Client: The site mixes exposed hydrophobic side chains with arginines and a lysine, on helices and neighbouring loops. How does a nanobody cover the greasy parts while accommodating the charges? The target is a 4Fe-4S Wbl-type domain-containing protein from Desulfobacterales, possibly just one domain of it.

Target sequence: MTDRKGARPFCFGKLECVFPMGSQGFRETPESCFPCIFRVECLRSAMDQVEGLTVREETVDRAYSCGVIGFWARWSKKKSLRQEMEKRHREKKSKS

Starting nanobody: EVQLVESGGGLVQAGGSLRLSCVASGITDDYYVQAWYRQPPGNERDWVATILDDLEVYADSVKGRFTVSRDNAKNTLYLQMNSLEPEDTATYYCWDNLYGIWGQGTLVTVSS

The predicted pose of the binder on its target:
């Protein structure tokens, strides 16, 4: 439930809970999330974490297959995302 | 409160073009994921296109013919539809994944 002292749901910020792959070949927020008062914060949290970079990488690959971007743009964008993933993994492990 | 309002639908001949608009009100932050879906008469909604950050992705049935875009200054999502076919006849809906809301829809009818 929702107060400033209450715990967030177990599923909060978890990419596969709030933004799983949908039935039509791209990610969608499930209908079960629509009544949640944390819905907006949850999606932002999930997309801002390292797992959200994976979604962005998926999008780059799909854009390439759609012809929206070329080989070099795809390569450049994936390299940038991969570097950010490694940076965030190092930072996350160093906070024990 | 966030609301989405689609416009630009109508009757068009096969091979023609239309540009749909979806005006969002109440959005004050960065956009995340916005999309177009369509519902053909008597069928379920189908995904058409998504814009995530600055990248566009399309369903195979519309790639090369449709272009999704966004004007952040106007809080408006667009769908440019070219080379329209009768199979594109549907009510088109915009979707904002951050707020989990649909627009009311705009009807596109493509005559042969």
């Amino acid at each position: 439930m929702t107060d400033r002292k209450g715990a967030r749901p177990f599923c909060f910020g978890k990419l596969e809970c709030v933004f799983p792959m949908g039935s039509q070949g791209f990610r969608e927020t499930p209908e079960s999330c629509f009544p949640c008062i944390f819905r907006v914060e949850c999606l932002r949290s999930a997309m801002d974490q390292v797992e959200g970079l994976t979604v962005r990488e998926e999008t780059v690959d799909r854009a390439y297959s759609c012809g929206v971007i070329g080989f070099w743009a795809r390569w450049s964008k994936k390299k940038s995302l991969r570097q950010e993933m490694e940076k965030r993994h190092r930072e996350k492990k160093s906070k024990s | 409160e966030v609301q989405l309002v689609e416009s630009g639908g109508g009757l068009v001949q096969a091979g023609g073009s239309l540009r749909l608009s979806c005006v969002a009100s109440g959005i004050t932050d960065d956009y995340y994921v916005q999309a177009w879906y369509r519902q053909p008469p008597g069928n379920e909604r189908d995904w058409v296109a998504t814009i995530l950050d600055d990248l566009e992705v399309y369903a195979d049935s519309v790639k090369g013919r449709f272009t999704v875009s966004r004007d952040n200054a106007k809080n408006t999502l667009y769908l440019q539809m070219n080379s329209l076919e009768p199979e594109d006849t549907a009510t088109y809906y915009c979707w904002d994944n951050l707020y989990g809301i649909w627009g009311q829809g705009t009807l596109v009818t493509v005559s042969s």

Consultant: The structures and binding outcomes here are all predictions, with no affinity measurements behind them. Numbering runs sequentially along each chain, without an antibody scheme. Mutations are always in the binder, and each mutant is compared with the best design so far, the reference.

Client: What about W95L? In CDR3, Trp95 rests against target Phe34.

Consultant: Computed binding goes up, and this becomes the reference. Leucine keeps the Phe34 contact, and binder Asn97 gains a backbone hydrogen bond to target Thr29. A smaller hydrophobe may let the loop settle better.

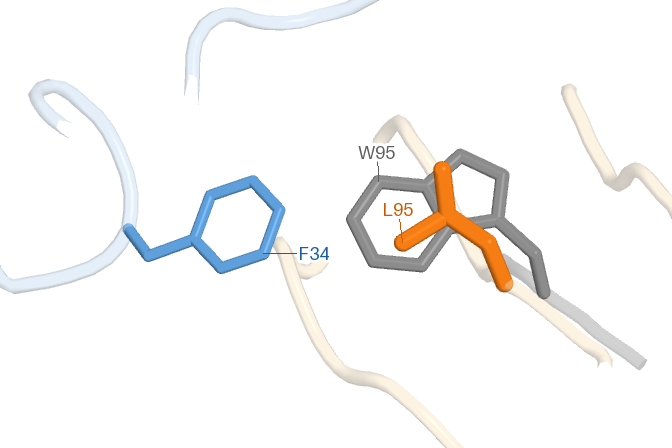
W95L beside target Phe34, with the old side chain gray, the new one orange and target residues blue. Throughout, dashed lines are the polar contacts of just the one model drawn; the discussion ignores those that don't recur across predictions.

Client: And L55F/Y58H/L95H/L98I? In CDR2, Leu55 touches target Thr59, Val60 and Ala63, while Tyr58 meets Arg62, Cys66 and Val68. Leu95 covers target Phe34, and Leu98 meets Val40 and Leu43.

Consultant: The modelled interaction gets much weaker, with no reliable docking arrangement. Several hydrophobic contacts change together, so no single mutation can be blamed.

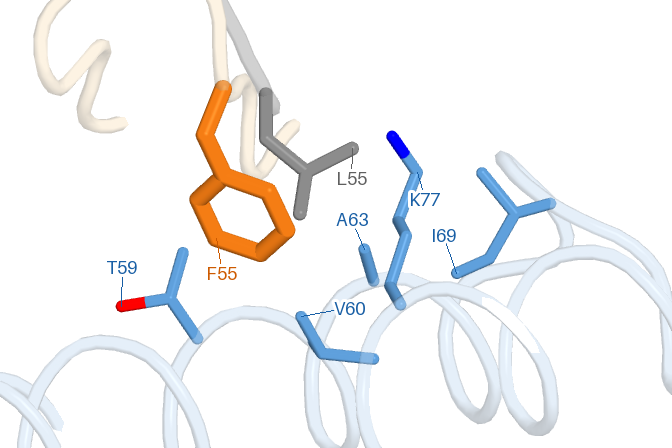
L55F near target Thr59, Val60 and Ala63, with the mutant overlaid on the reference pose.

Client: What does L95A do to the leucine against target Phe34?

Consultant: It is expected to hurt. Alanine makes no lasting contact, and the binder framework loses hydrogen bonds to target Glu28 and Gln24. Position 95 apparently needs enough length to reach Phe34.

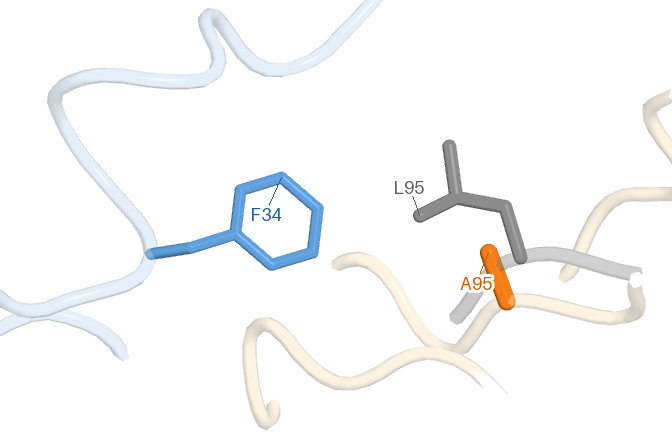
L95A beside target Phe34.

Client: Take D30E/D53L/L55Y/N97L. Asp30 in CDR1 grazes target Arg44, Asp53 pairs with Arg56, and Leu55 lies on Thr59, Val60 and Ala63. Asn97 touches target Phe19 and hydrogen-bonds to Thr29.

Consultant: Computed binding falls sharply, and the binder's placement becomes uncertain. Removing a salt bridge and side-chain hydrogen bonds could contribute, but their effects cannot be separated.

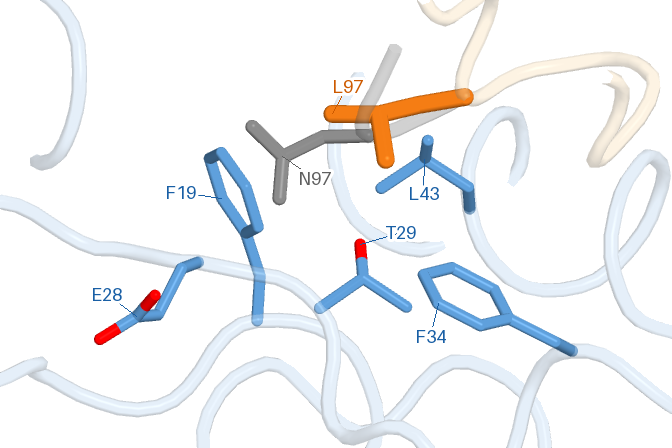
N97L among target Phe19, Glu28, Thr29 and Leu43.

Client: How does Y58M fare? Tyr58 hydrogen-bonds through its backbone to target Arg62 and leans on Cys66 and Val68.

Consultant: The modelled interaction gets stronger, so Met58 joins the reference. It keeps the backbone bond and Cys66 but releases Val68. Binder Asp60 gains a salt bridge to target Arg62, while a few contacts elsewhere disappear. Perhaps a flexible side chain lets this edge seat better.

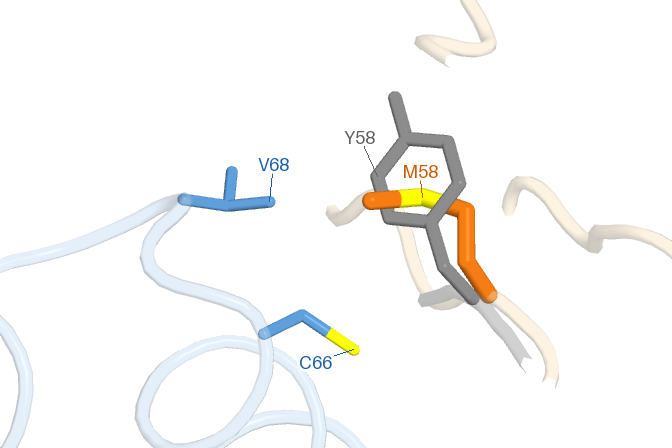
Y58M near target Cys66 and Val68.

Client: What about V57A? This CDR2 valine sits among target Phe26, Arg62 and Ala63.

Consultant: That is expected to hurt badly. Alanine retains only Phe26, and neighbouring binder Met58 loses target Cys66. In this setting, valine's extra methyl groups probably fill space that supports the surrounding contacts.

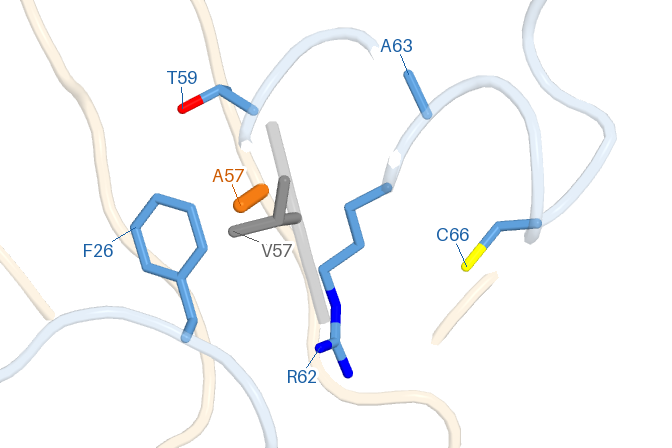
V57A among target Phe26, Arg62 and Ala63.

Client: Consider E56T/N97F/L98M/G100M. Glu56 touches target Val68, Asn97 hydrogen-bonds to Thr29, Leu98 meets Val40, Leu43 and Arg44, and Gly100 scarcely reaches Phe34 and Arg39.

Consultant: Computed binding goes up, and all four enter the reference. Phe97 lies against target Phe19, Glu28, Thr29 and Leu43, while Met100 reaches Thr29, Cys33, Phe34 and Arg39. Met98 keeps target Leu43 and Arg44, and Thr56 makes only glancing contact. Broader hydrophobic coverage by CDR3 is a plausible reason, though no mutation earns individual credit.

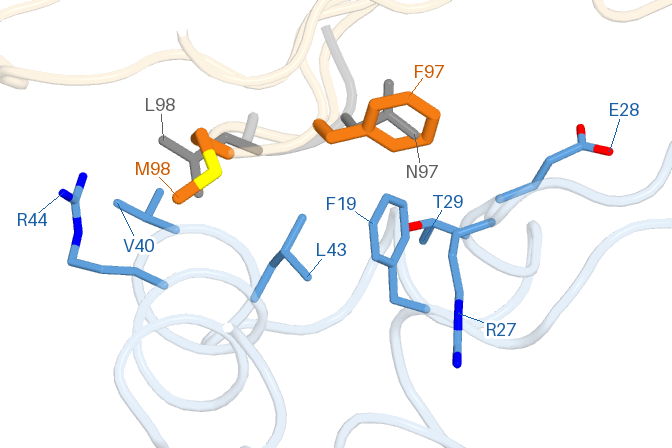
N97F and L98M near target Phe19, Thr29, Leu43 and Arg44.

Client: And L55V? Leu55 now contacts target Thr59, Val60 and Lys77.

Consultant: The modelled interaction gets weaker. Valine touches the same residues, so the contacts do not explain the loss. Its shorter reach may fit less snugly here.

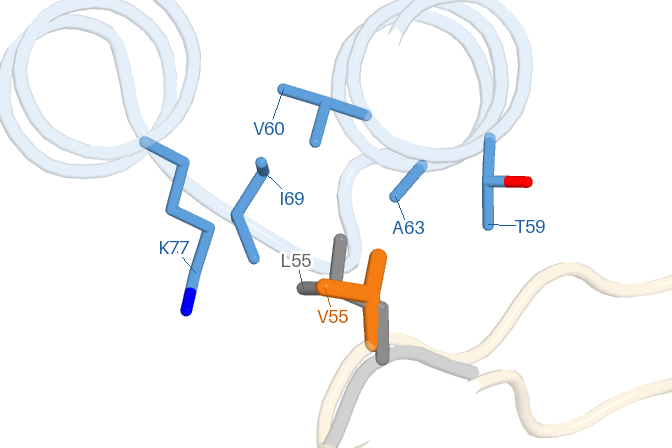
L55V near target Thr59, Val60 and Lys77.

Client: What happens with M100D, where methionine spans target Thr29, Cys33, Phe34 and Arg39?

Consultant: Computed binding drops steeply, and no dependable pose emerges. Although target Arg39 offers a positive charge, this spot seems to favor nonpolar bulk. Stripping water from a carboxylate beside Phe34 would be costly.

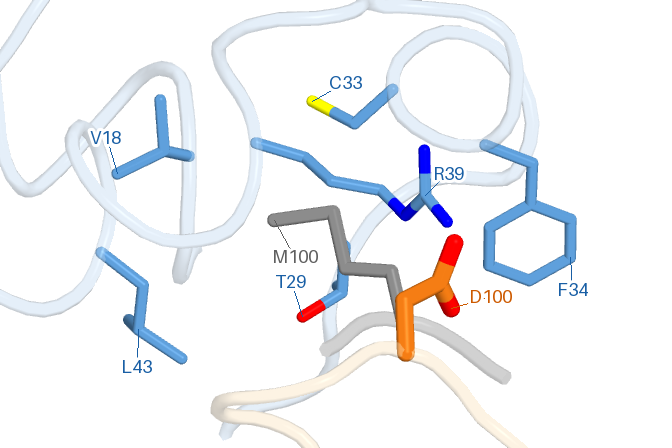
M100D among target Thr29, Cys33, Phe34 and Arg39.

Client: How about V57I? Val57 currently touches target Phe26, Thr59, Arg62 and Ala63.

Consultant: This is expected to hurt. Isoleucine keeps those partners except Thr59, and binder Thr50 loses target Phe26. The added carbon may crowd a tight space.

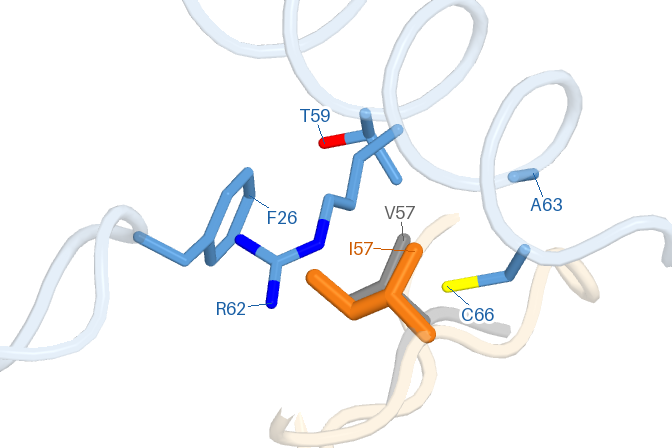
V57I among target Phe26, Thr59, Arg62 and Ala63.

Client: Take L52V/L55F/A59M/L95V. In CDR2, Leu52 touches target Met47, Leu55 meets Thr59, Val60 and Lys77, and Ala59 brushes Gln24 and Arg62. Leu95 rests on target Phe34.

Consultant: The modelled interaction weakens greatly. Val52 shifts to target Thr59, Phe55 meets Val60, Ile69 and Lys77, and Val95 keeps Phe34. Binder Met59 finds no stable partner. Framework contacts with target Glu28 and Arg62 disappear, suggesting poorer seating despite gains in CDR1.

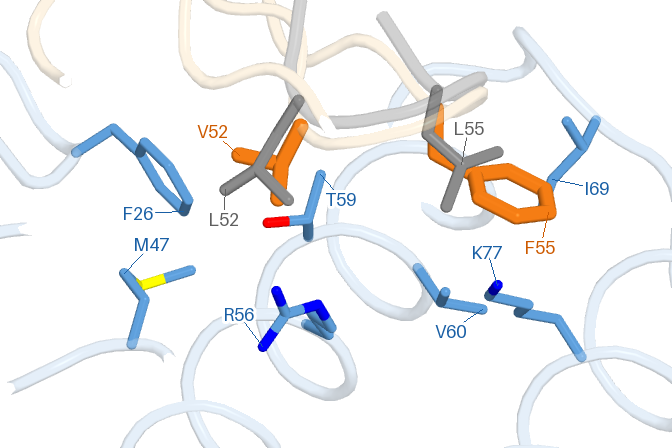
L55F and L52V near target Met47, Thr59, Val60, Ile69 and Lys77.

Client: What about D29S/D54L/V57K/F97V? Asp29 and Asp54 form salt bridges with target Arg44 and Lys77, respectively. Val57 sits by target Phe26 and Arg62, and Phe97 covers the patch around Phe19.

Consultant: Computed binding goes far down, and the nanobody docks differently. Ser29 only skims target Arg44, Leu54 and Lys57 lack steady partners, and Val97 moves to target Thr59, Arg62 and Ala63. Lost packing and a lysine introduced near an arginine may both disfavor the earlier arrangement.

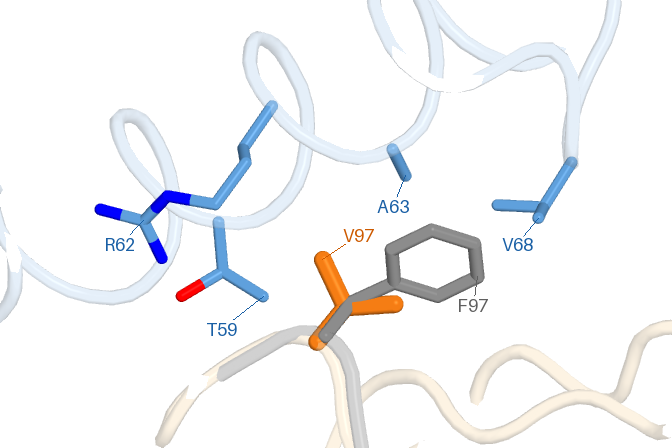
F97V near target Thr59, Arg62 and Ala63, with the reference binder overlaid on the new pose.

Client: And Y31F/V57D/M98L/M100G? Tyr31 lightly touches the target around Met47, and Val57 sits by Phe26. Met98 meets target Leu43 and Arg44, and Met100 covers the Phe34 patch.

Consultant: The combination is expected to hurt severely, and its pose is unresolved. Burying a charge at 57 and removing the side chain at 100 are plausible causes, neither isolated here.

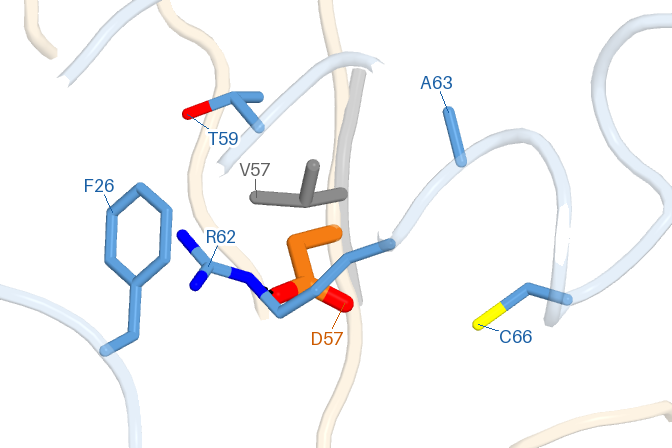
V57D among target Phe26, Thr59, Arg62 and Ala63.

Client: Consider L52S/D54E/V57L/M58Y. Leu52 touches target Met47, Asp54 pairs with Lys77, Val57 sits by Phe26, and Met58 meets Arg62 and Cys66.

Consultant: Computed binding is far lower, with no trustworthy placement. Enlarging 57 and restoring tyrosine at 58 both echo earlier unfavorable choices, but the cause remains uncertain.

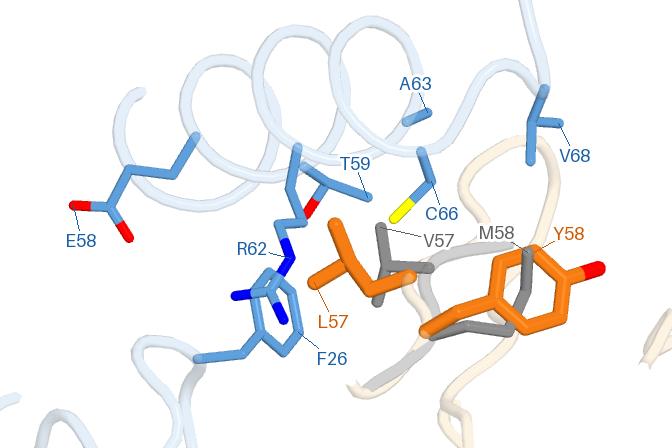
V57L and M58Y near target Phe26, Arg62 and Cys66, with the mutant overlaid on the reference pose.

Client: What does Y99F do? In CDR3, Tyr99 lies against target Val40.

Consultant: The modelled interaction is essentially unchanged, and the reference keeps tyrosine. Phenylalanine also touches Val40, so the hydroxyl seems to add little.

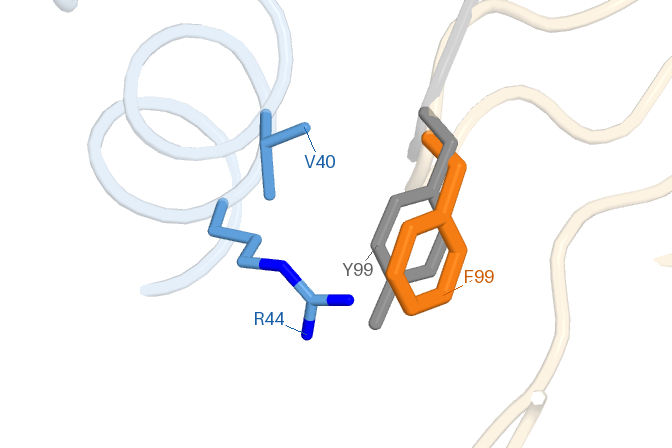
Y99F near target Val40 and Arg44.

Client: How about V33L/L55V/V57A/Y99N? Val33 in CDR1 hardly reaches target Phe19, and Leu55 meets Thr59, Val60 and Lys77. Val57 touches target Phe26, Thr59, Arg62 and Ala63, and Tyr99 lies on Val40.

Consultant: Computed binding goes up, making this the reference. Leu33 reaches target Phe19 and Met47, Val55 keeps the same partners, and Ala57 holds Phe26 and Arg62. Asn99 and the Met98 backbone hydrogen-bond to target Arg44, while Met100 adds Val40 and Leu43.

L55V and V57A each lower computed binding alone in earlier references. The new CDR1 and CDR3 contacts may outweigh those costs, or shift the fit so that smaller residues suit CDR2.

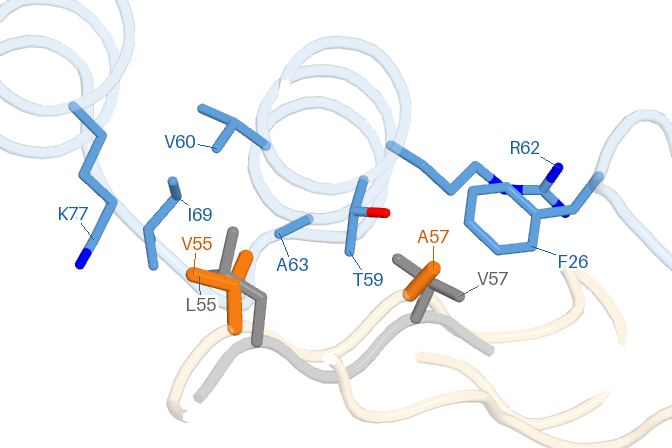
L55V and V57A near target Phe26, Thr59, Val60, Arg62 and Lys77.

Client: And D54N, at the aspartate paired with target Lys77?

Consultant: Computed binding holds about level, and Asp54 stays. Asparagine has no persistent contact, so the salt bridge seems to contribute little, perhaps because water competes for both charges.

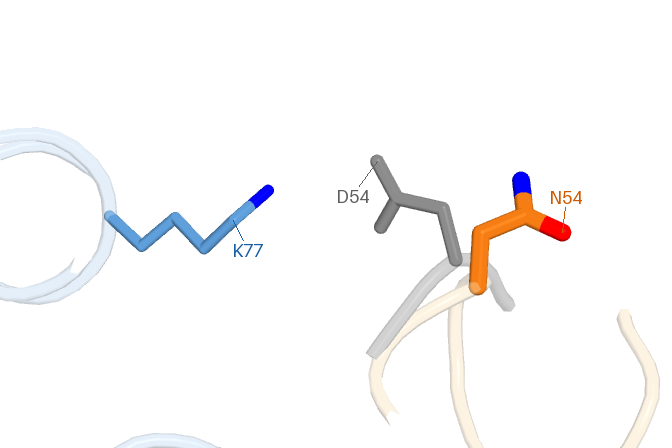
D54N beside target Lys77.

Client: What about T50Y? This CDR2 threonine touches target Phe26.

Consultant: The modelled interaction gets much weaker. Tyrosine keeps Phe26 and hydrogen-bonds to target Thr59, but binder Ala57 loses Phe26, and framework Trp47 loses its backbone bond to target Gln24 and its contact with Glu28. The large ring probably displaces its neighbours.

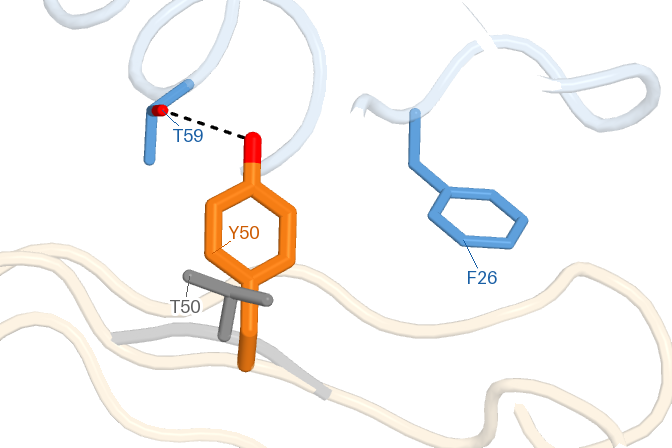
T50Y beside target Phe26 and Thr59.

Client: Which design comes out best overall?

Consultant: The one carrying V33L/L55V/E56T/V57A/Y58M/W95L/N97F/L98M/Y99N/G100M. Its computed binding is far above that of the start, and its interface is predicted with confidence.

Final sequence: EVQLVESGGGLVQAGGSLRLSCVASGITDDYYLQAWYRQPPGNERDWVATILDDVTAMADSVKGRFTVSRDNAKNTLYLQMNSLEPEDTATYYCLDFMNMIWGQGTLVTVSS

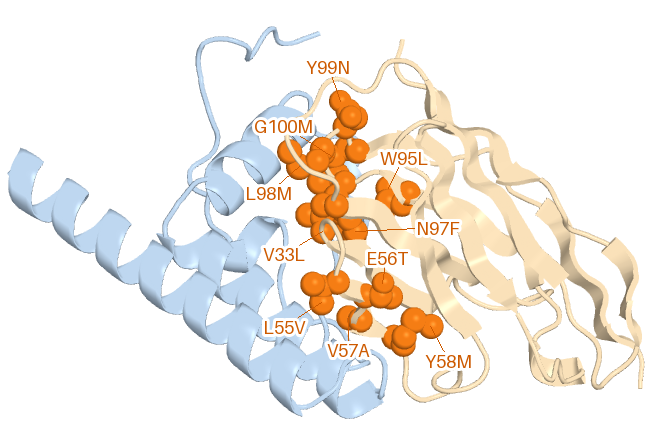
The whole final complex, with the target pale blue, the binder pale orange and side chains that differ from the start as orange spheres.

Client: So what does this target want from a binder?

Consultant: The predictions favor hydrophobic coverage of the patch formed by target Phe19, Phe34, Val40 and Leu43. Binder position 95 suits leucine over tryptophan or alanine. Phe97, Met100 and Leu33 extend that coverage, though each arrives with other mutations.

Around target Phe26 and Arg62, they favor compact residues at binder 50 and 57 beside framework Trp47, with methionine at 58 against target Cys66. Position 55 carries an aliphatic side chain against target Val60. The best size at 55 and 57 may depend on the rest of the binder.

Polar partners meet the target's charges: binder Asp29 and Asn99 at Arg44, Asp53 at Arg56, and Asp60 at Arg62. None is tested alone, and the bridge to target Lys77 appears dispensable.

The predictions argue against a negative charge at binder 100 and a large ring at 50. Charges at 57 and aromatics at 55 are also suspect, although they appear only in combinations. Above all, avoid gaining one contact by dislodging its neighbours.